Nanobody design against bifunctional adenosylcobinamide kinase/adenosylcobinamide-phosphate guanylyltransferase

The target is the bifunctional adenosylcobinamide kinase/adenosylcobinamide-phosphate guanylyltransferase from the Terrabacteria group.

Target sequence: MVLVTGGCASGKRTFARGLGYEDADVADAVLDECRAICHVEKLVACFEGSMEELAGKLADKELVICREMGCGPVPARADDRELREKVGRLNAALAARATCVVRMVCGIPCVIKGQL

Starting nanobody, numbered sequentially along the chain: QVQLQESGGGLVQAGGSLTLSCAVSGLTDDLFAMGWFRQAPGKEREFVAAIAWRSGRTYYTDSVKGRFTISRDNAKNTVFLQMNSLKPEDTAVYYCAAARFFDSSSRNIEGLFDYWGQGTQVTVSS

Folding the sequences together gives this model.
């Protein structure tokens, strides 16, 4: 499994297309038979399990795209702080399972684990 | 906060066609799938079809594949179920439903759906 992370508008979808994953081949915030999935951070709000369990459901994917939420201002609402923390835990759990981790920074892919 | 209203049910002859509609109102930002379920008299409610809200990908139970088509009109927040080649076994109350989390491989797909319509009767006569 390849994990692609980064902030909003960091180039994650463009990078995935460069790897051969067209938009039609990527599930969007739903779990299905697609080999690639994006917006997995949106699953966190309503998932009724641990972030390790959610990462386990994603482990058989070829490509997982997940937003980083830990680089902005601390949210004022407790629910938003909890969501930010859960997404951080999800990214850590995904990265631990991934054979390759790519962090998108200003549209530049940075391989931080494994190799493409 | 999400409200669903079905329409388009009725009586139809076997082999005929019918289109169900589901109007979606309220706060839809958190919805990730819409679906149709049906309940025949004396039976448990069963999954019929779903559509992923963001991508438009579709999912069907085996008994309706090739006969039913789920679709949506995002401009009007409306989901449709086109039912062709109807059989007496398709007679049921049909429910529109919405999910804030969706997994097509779930053993309990019905349990993923948080919001439900009141249902519309479809009767297929032989």

All structures and outcomes described here are computational predictions about the binding interface, and none has been measured.

Trial 1. Tryptophan in place of the binder's Asp103, in CDR3, is expected to hurt badly. The aspartate rests against target Leu31 and forms a salt bridge with Lys57 on a target helix. Tryptophan removes the charge and adds a bulky ring, either of which could explain why the variant has no reliable predicted pose. The starting design remains the parent sequence.

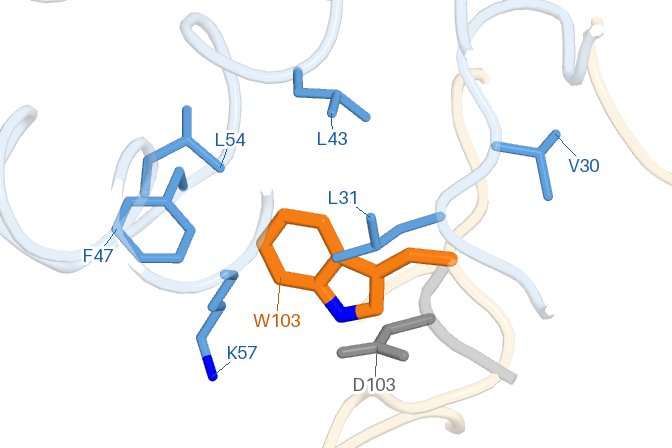
Tryptophan in place of Asp103 near target Leu31, Phe47 and Lys57, with the old side chain gray, the new one orange and target residues blue. Here and below, any dashes link polar atoms that lie close in one sampled model; the description keeps to bonds found in a majority of the models.

Trial 2. Glycine in place of Ser105, also in CDR3, outperforms the parent sequence in silico. Neither residue makes steady contact with the target, so the explanation may be indirect: glycine allows backbone angles that could help the neighboring residues settle. The substitution is carried forward. The updated model also shows a hydrogen bond from binder Arg57 to the backbone of target Ala24.

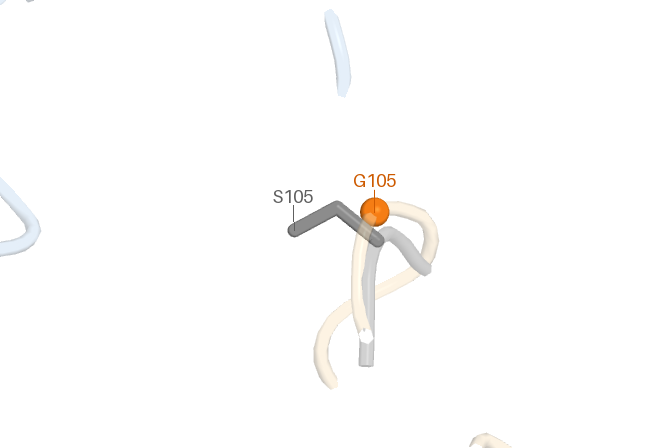
Glycine in place of Ser105, with no target residue close enough to be drawn.

Trial 3. With threonine in place of Ser104, the design underperforms in silico. This CDR3 serine lies against target Asp32 and makes a backbone-to-backbone hydrogen bond with target Leu31. Threonine keeps both and adds another hydrogen bond to the Leu31 backbone, so the contacts do not explain the decline. Its branched side chain may strain the loop, and serine stays.

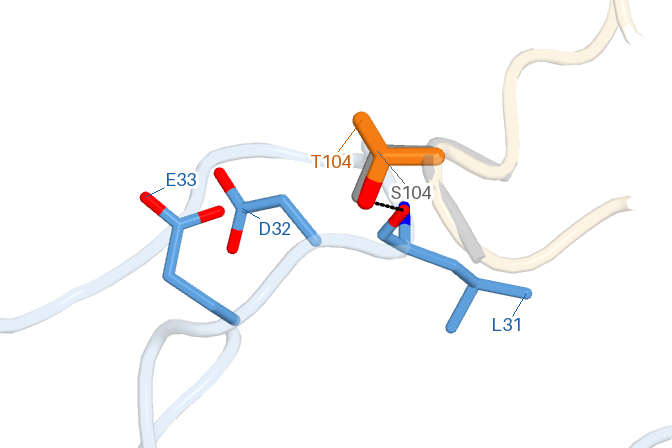
Threonine in place of Ser104, beside target Leu31, Asp32 and Glu33.

Trial 4. Isoleucine in place of Asp103 is expected to hurt severely. A hydrophobic side chain might seem a good partner for target Leu31, but it cannot replace the salt bridge to target Lys57, and the complex is no longer modelled with confidence. Since isoleucine is much smaller than tryptophan, lost charge looks a likelier common cause than bulk.

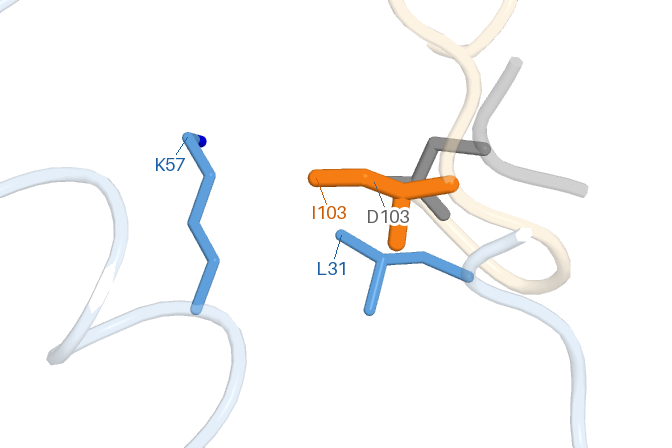
Isoleucine in place of Asp103, with target Leu31 and Lys57.

Trial 5. Isoleucine in place of Phe101 underperforms by a wide margin in silico. The CDR3 phenylalanine sits against a hydrophobic cluster formed by target Leu31, Leu43 and Phe47. Isoleucine still reaches Leu43 and Phe47 and picks up Cys46, but loses Leu31. The broad, flat ring probably spans this cluster in a way that a branched aliphatic chain cannot.

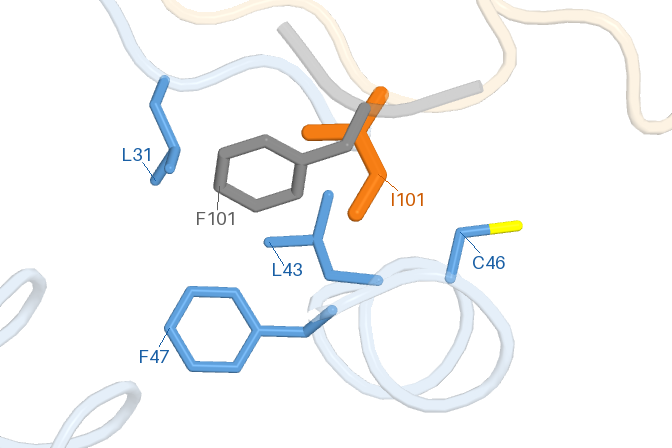
Isoleucine in place of Phe101, among target Leu31, Leu43, Cys46 and Phe47.

Trial 6. Glutamate in place of Arg100, in CDR3, is expected to hurt considerably. Both side chains touch target Cys46, but elsewhere binder Arg57 loses its hydrogen bond to the backbone of target Ala24. The charge reversal may be unwelcome at a site that includes the acidic Asp28, Asp32 and Glu33, or it may shift how the nanobody sits.

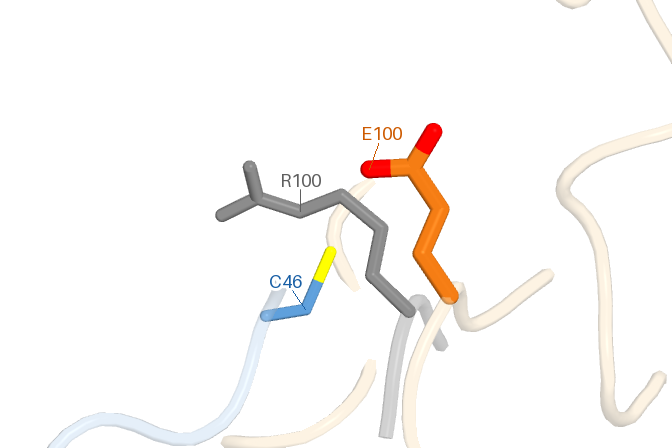
Glutamate in place of Arg100, next to target Cys46.

Trial 7. Serine in place of Arg54, in CDR2, underperforms heavily in silico. The arginine forms a salt bridge with target Asp28, hydrogen bonds to target His39 and lies along target Lys42, despite their like charges. Serine is neutral and too short to span these partners, and the prediction gives no dependable binding pose. Arginine's interactions appear to outweigh any repulsion from the lysine.

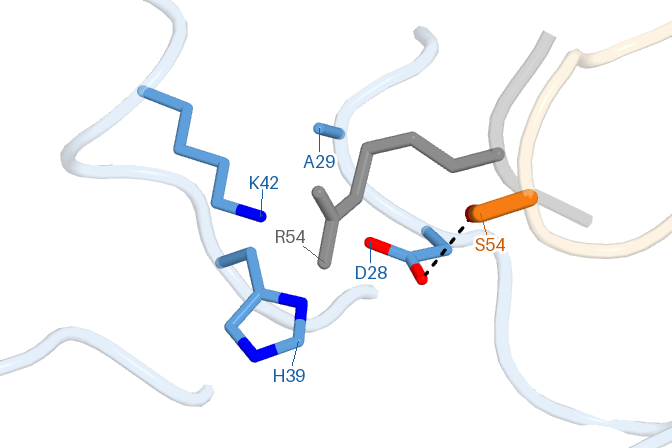
Serine in place of Arg54, with target Asp28, His39 and Lys42.

Trial 8. Putting serine in place of the binder's Arg57 is expected to hurt greatly. This CDR2 arginine ties together three target residues, through a salt bridge to Asp32, a hydrogen bond to the Ala24 backbone and close contact with Cys34. With serine, the nanobody's placement becomes uncertain, plausibly because both reach and positive charge are gone.

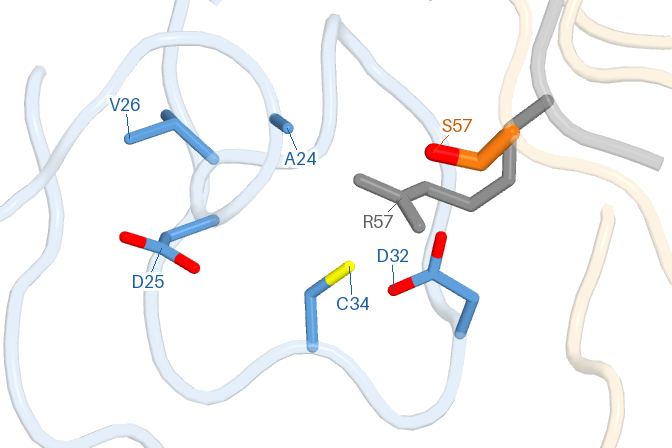
Serine in place of Arg57, with target Ala24, Asp32 and Cys34.

Trial 9. Arginine in place of Ser55, in CDR2, strongly underperforms the parent sequence in silico. Serine only grazes target Asp28, whereas arginine contacts both Asp28 and Asp23 and hydrogen bonds to the Asp23 backbone. However, it also approaches the positive charge of target Arg13, and binder Arg54 loses its hydrogen bond to target His39. The new contacts seem not to repay the repulsion and the disturbance next door.

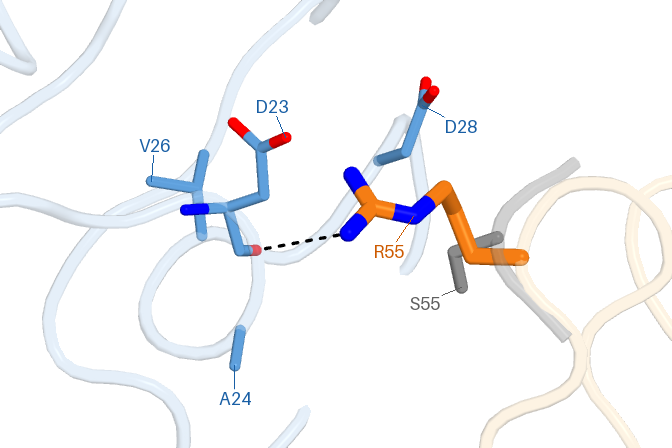
Arginine in place of Ser55, near target Asp23, Ala24, Val26 and Asp28.

Trial 10. Glutamate in place of Asp103 is expected to hurt, though less than tryptophan or isoleucine. It keeps the contact with target Leu31 and the salt bridge to target Lys57, which supports the idea that negative charge matters here. The remaining deficit may come from the extra methylene group, which makes the side chain longer and more flexible.

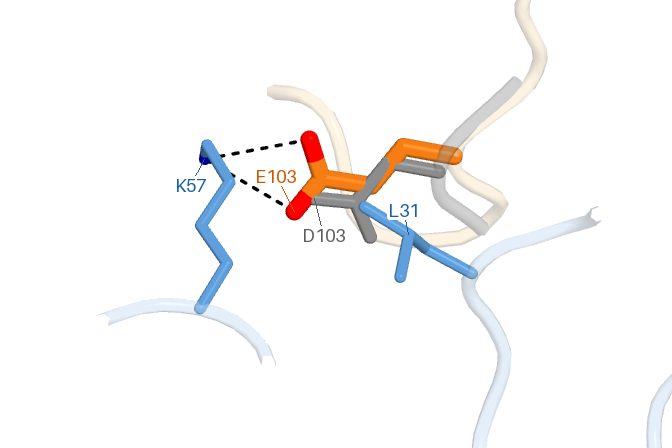
Glutamate in place of Asp103, with target Leu31 and Lys57.

Trial 11. Arginine in place of Trp53, in CDR2, outperforms the parent sequence in silico by a wide margin. Neither side chain touches the target consistently, so direct contacts do not account for the gain. Added positive charge may complement the acidic site from a distance, or removing the large ring may let CDR2 sit better. Arg53 joins Gly105 in the parent sequence.

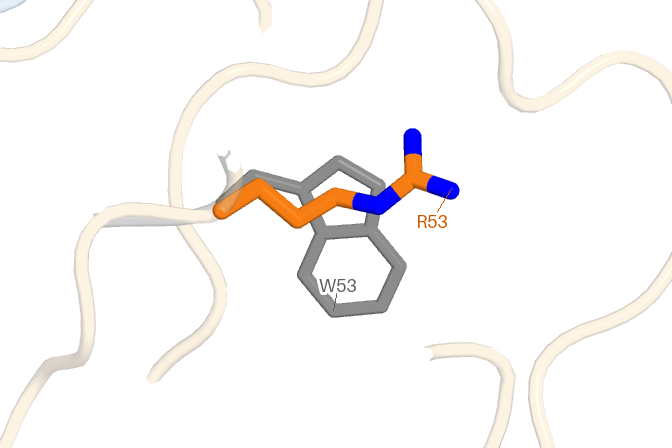
Arginine in place of Trp53, with no target residue near enough to appear.

Trial 12. Serine in place of Asp103 is expected to hurt badly. Aspartate still meets target Leu31 and pairs with target Lys57 in the parent sequence, while the serine variant cannot be positioned reliably. Serine is small and polar, so crowding is an unlikely cause, and the missing carboxylate is again the simplest explanation.

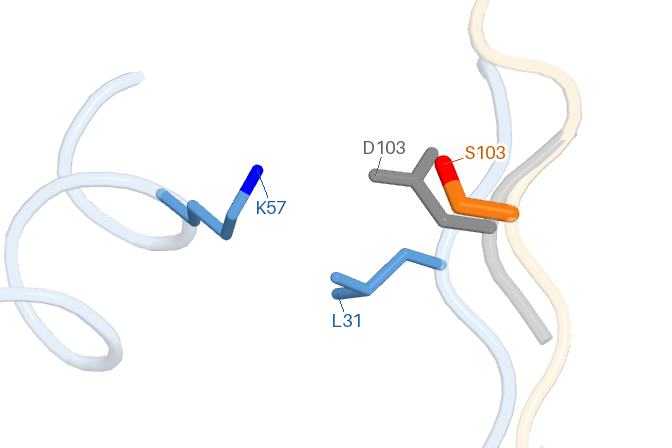
Serine in place of Asp103, laid onto the earlier design's pose, with target Leu31 and Lys57.

Trial 13. With asparagine in place of the binder's Arg57, the design underperforms sharply in silico. Asparagine can donate hydrogen bonds, but it cannot form the salt bridge with target Asp32 and is probably too short to link target Ala24 and Cys34. As with serine, no trustworthy pose emerges, suggesting that polarity alone is insufficient.

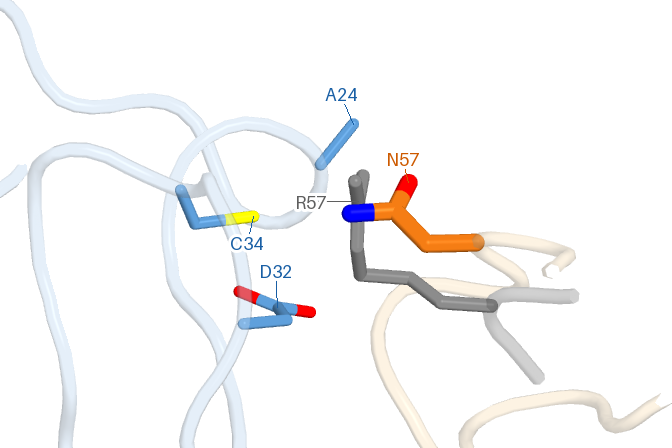
Asparagine in place of Arg57, with target Ala24, Asp32 and Cys34.

Trial 14. Isoleucine in place of Asp103, now in a parent sequence containing Arg53, is expected to hurt severely. The aspartate's contacts with target Leu31 and Lys57 again give way to an unresolved binding mode. Whatever Arg53 contributes in CDR2, it does not appear to compensate for losing this CDR3 salt bridge.

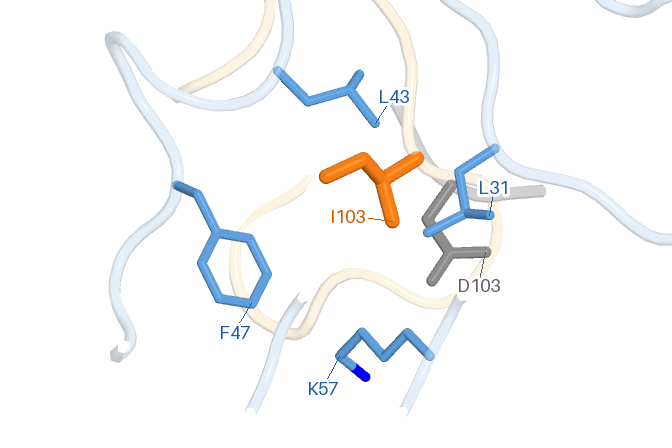
Isoleucine in place of Asp103, with target Leu31, Leu43, Phe47 and Lys57.

Trial 15. Proline in place of Ser55 markedly underperforms in silico. The serine has only a marginal contact with target Asp28, yet the proline variant finds no convincing pose. Proline restricts the backbone and lacks an amide hydrogen, so it may distort the loop that presents binder Arg54 and Arg57. Together with the arginine result, this suggests that the position must leave its neighbors undisturbed.

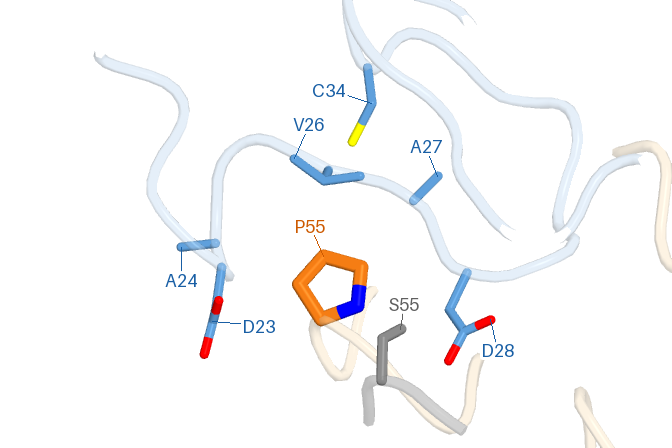
Proline in place of Ser55, near target Asp23, Val26, Ala27 and Asp28.

Trial 16. Leucine in place of Phe102, in CDR3, is expected to hurt greatly. The phenylalanine covers target Val30 while its backbone hydrogen bonds to the backbone of target Leu31. Leucine could in principle keep that bond, but the modelled complex becomes unreliable. The ring may be needed to seat this stretch of backbone against the target loop.

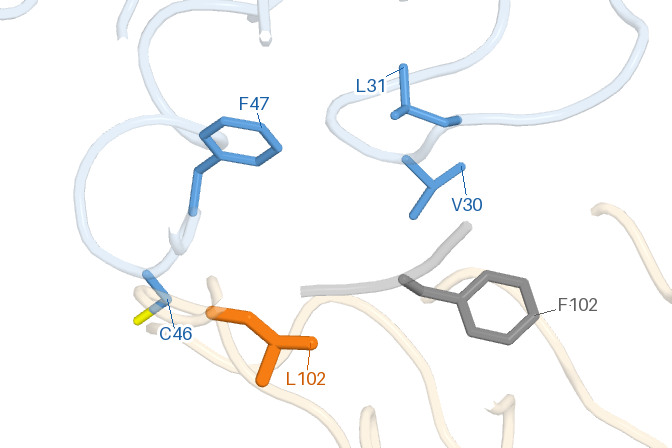
Leucine in place of Phe102, laid onto the earlier design's pose, with target Val30, Leu31, Cys46 and Phe47.

Trial 17. Valine in place of Phe101 underperforms drastically in silico. It offers even less surface than isoleucine to target Leu31, Leu43 and Phe47, and here the prediction does not settle on a credible pose. Both results point to a need for a large, probably aromatic, side chain.

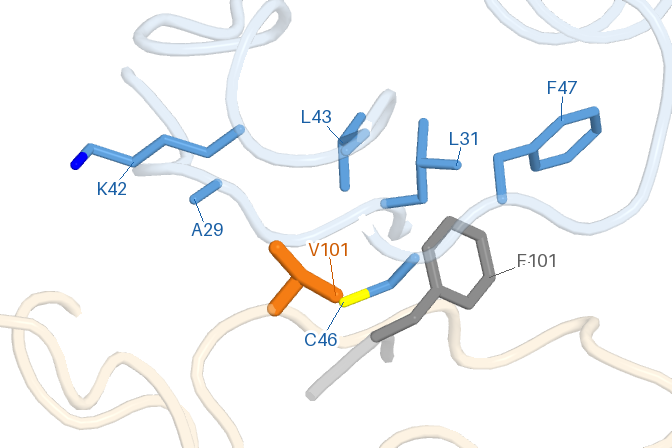
Valine in place of Phe101, with target Leu31, Leu43 and Phe47.

The best design carries arginine in place of Trp53 and glycine in place of Ser105. It far outperforms the starting nanobody in silico, and its interface is predicted with confidence.

Final sequence: QVQLQESGGGLVQAGGSLTLSCAVSGLTDDLFAMGWFRQAPGKEREFVAAIARRSGRTYYTDSVKGRFTISRDNAKNTVFLQMNSLKPEDTAVYYCAAARFFDSGSRNIEGLFDYWGQGTQVTVSS

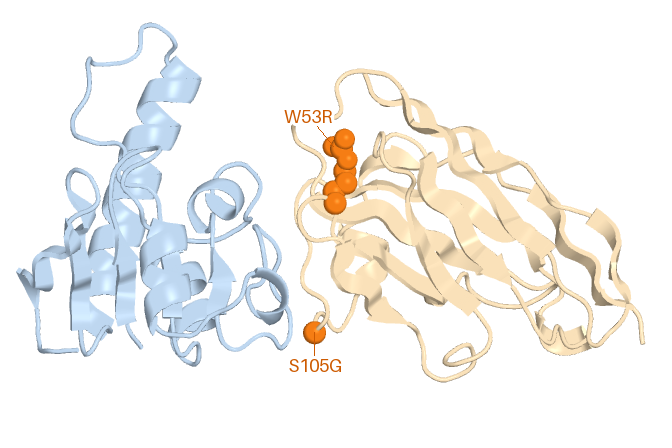
The whole final complex, with the target pale blue, the binder pale orange and the side chains that differ from the start shown as orange spheres.

The predictions favor a binder that grips the target loop from Asp28 to Cys34 and reaches the helical residues around it. In CDR3, that means aromatic rings at Phe101, for target Leu31, Leu43 and Phe47, and at Phe102, for target Val30. It also means backbone hydrogen bonds from Phe102 and Ser104 to target Leu31, and a short acidic side chain at Asp103 for target Lys57. In CDR2, long, positive side chains are favored at Arg54 and Arg57, pairing with target Asp28 and Asp32. Three other binder residues make contacts but remain untested: Phe32 with target Ala29 and Lys42, Ala52 with target Val30, and Tyr59 with target Asp32.

On the binder, the predictions argue against neutralizing or lengthening Asp103, shortening Arg54 or Arg57, reversing the charge of Arg100 and trading either CDR3 ring for an aliphatic chain. They also prefer serine to threonine at 104, and to arginine or proline at 55. They favor leaving the contacting residues intact and tuning those beside them, with arginine at 53 and glycine at 105.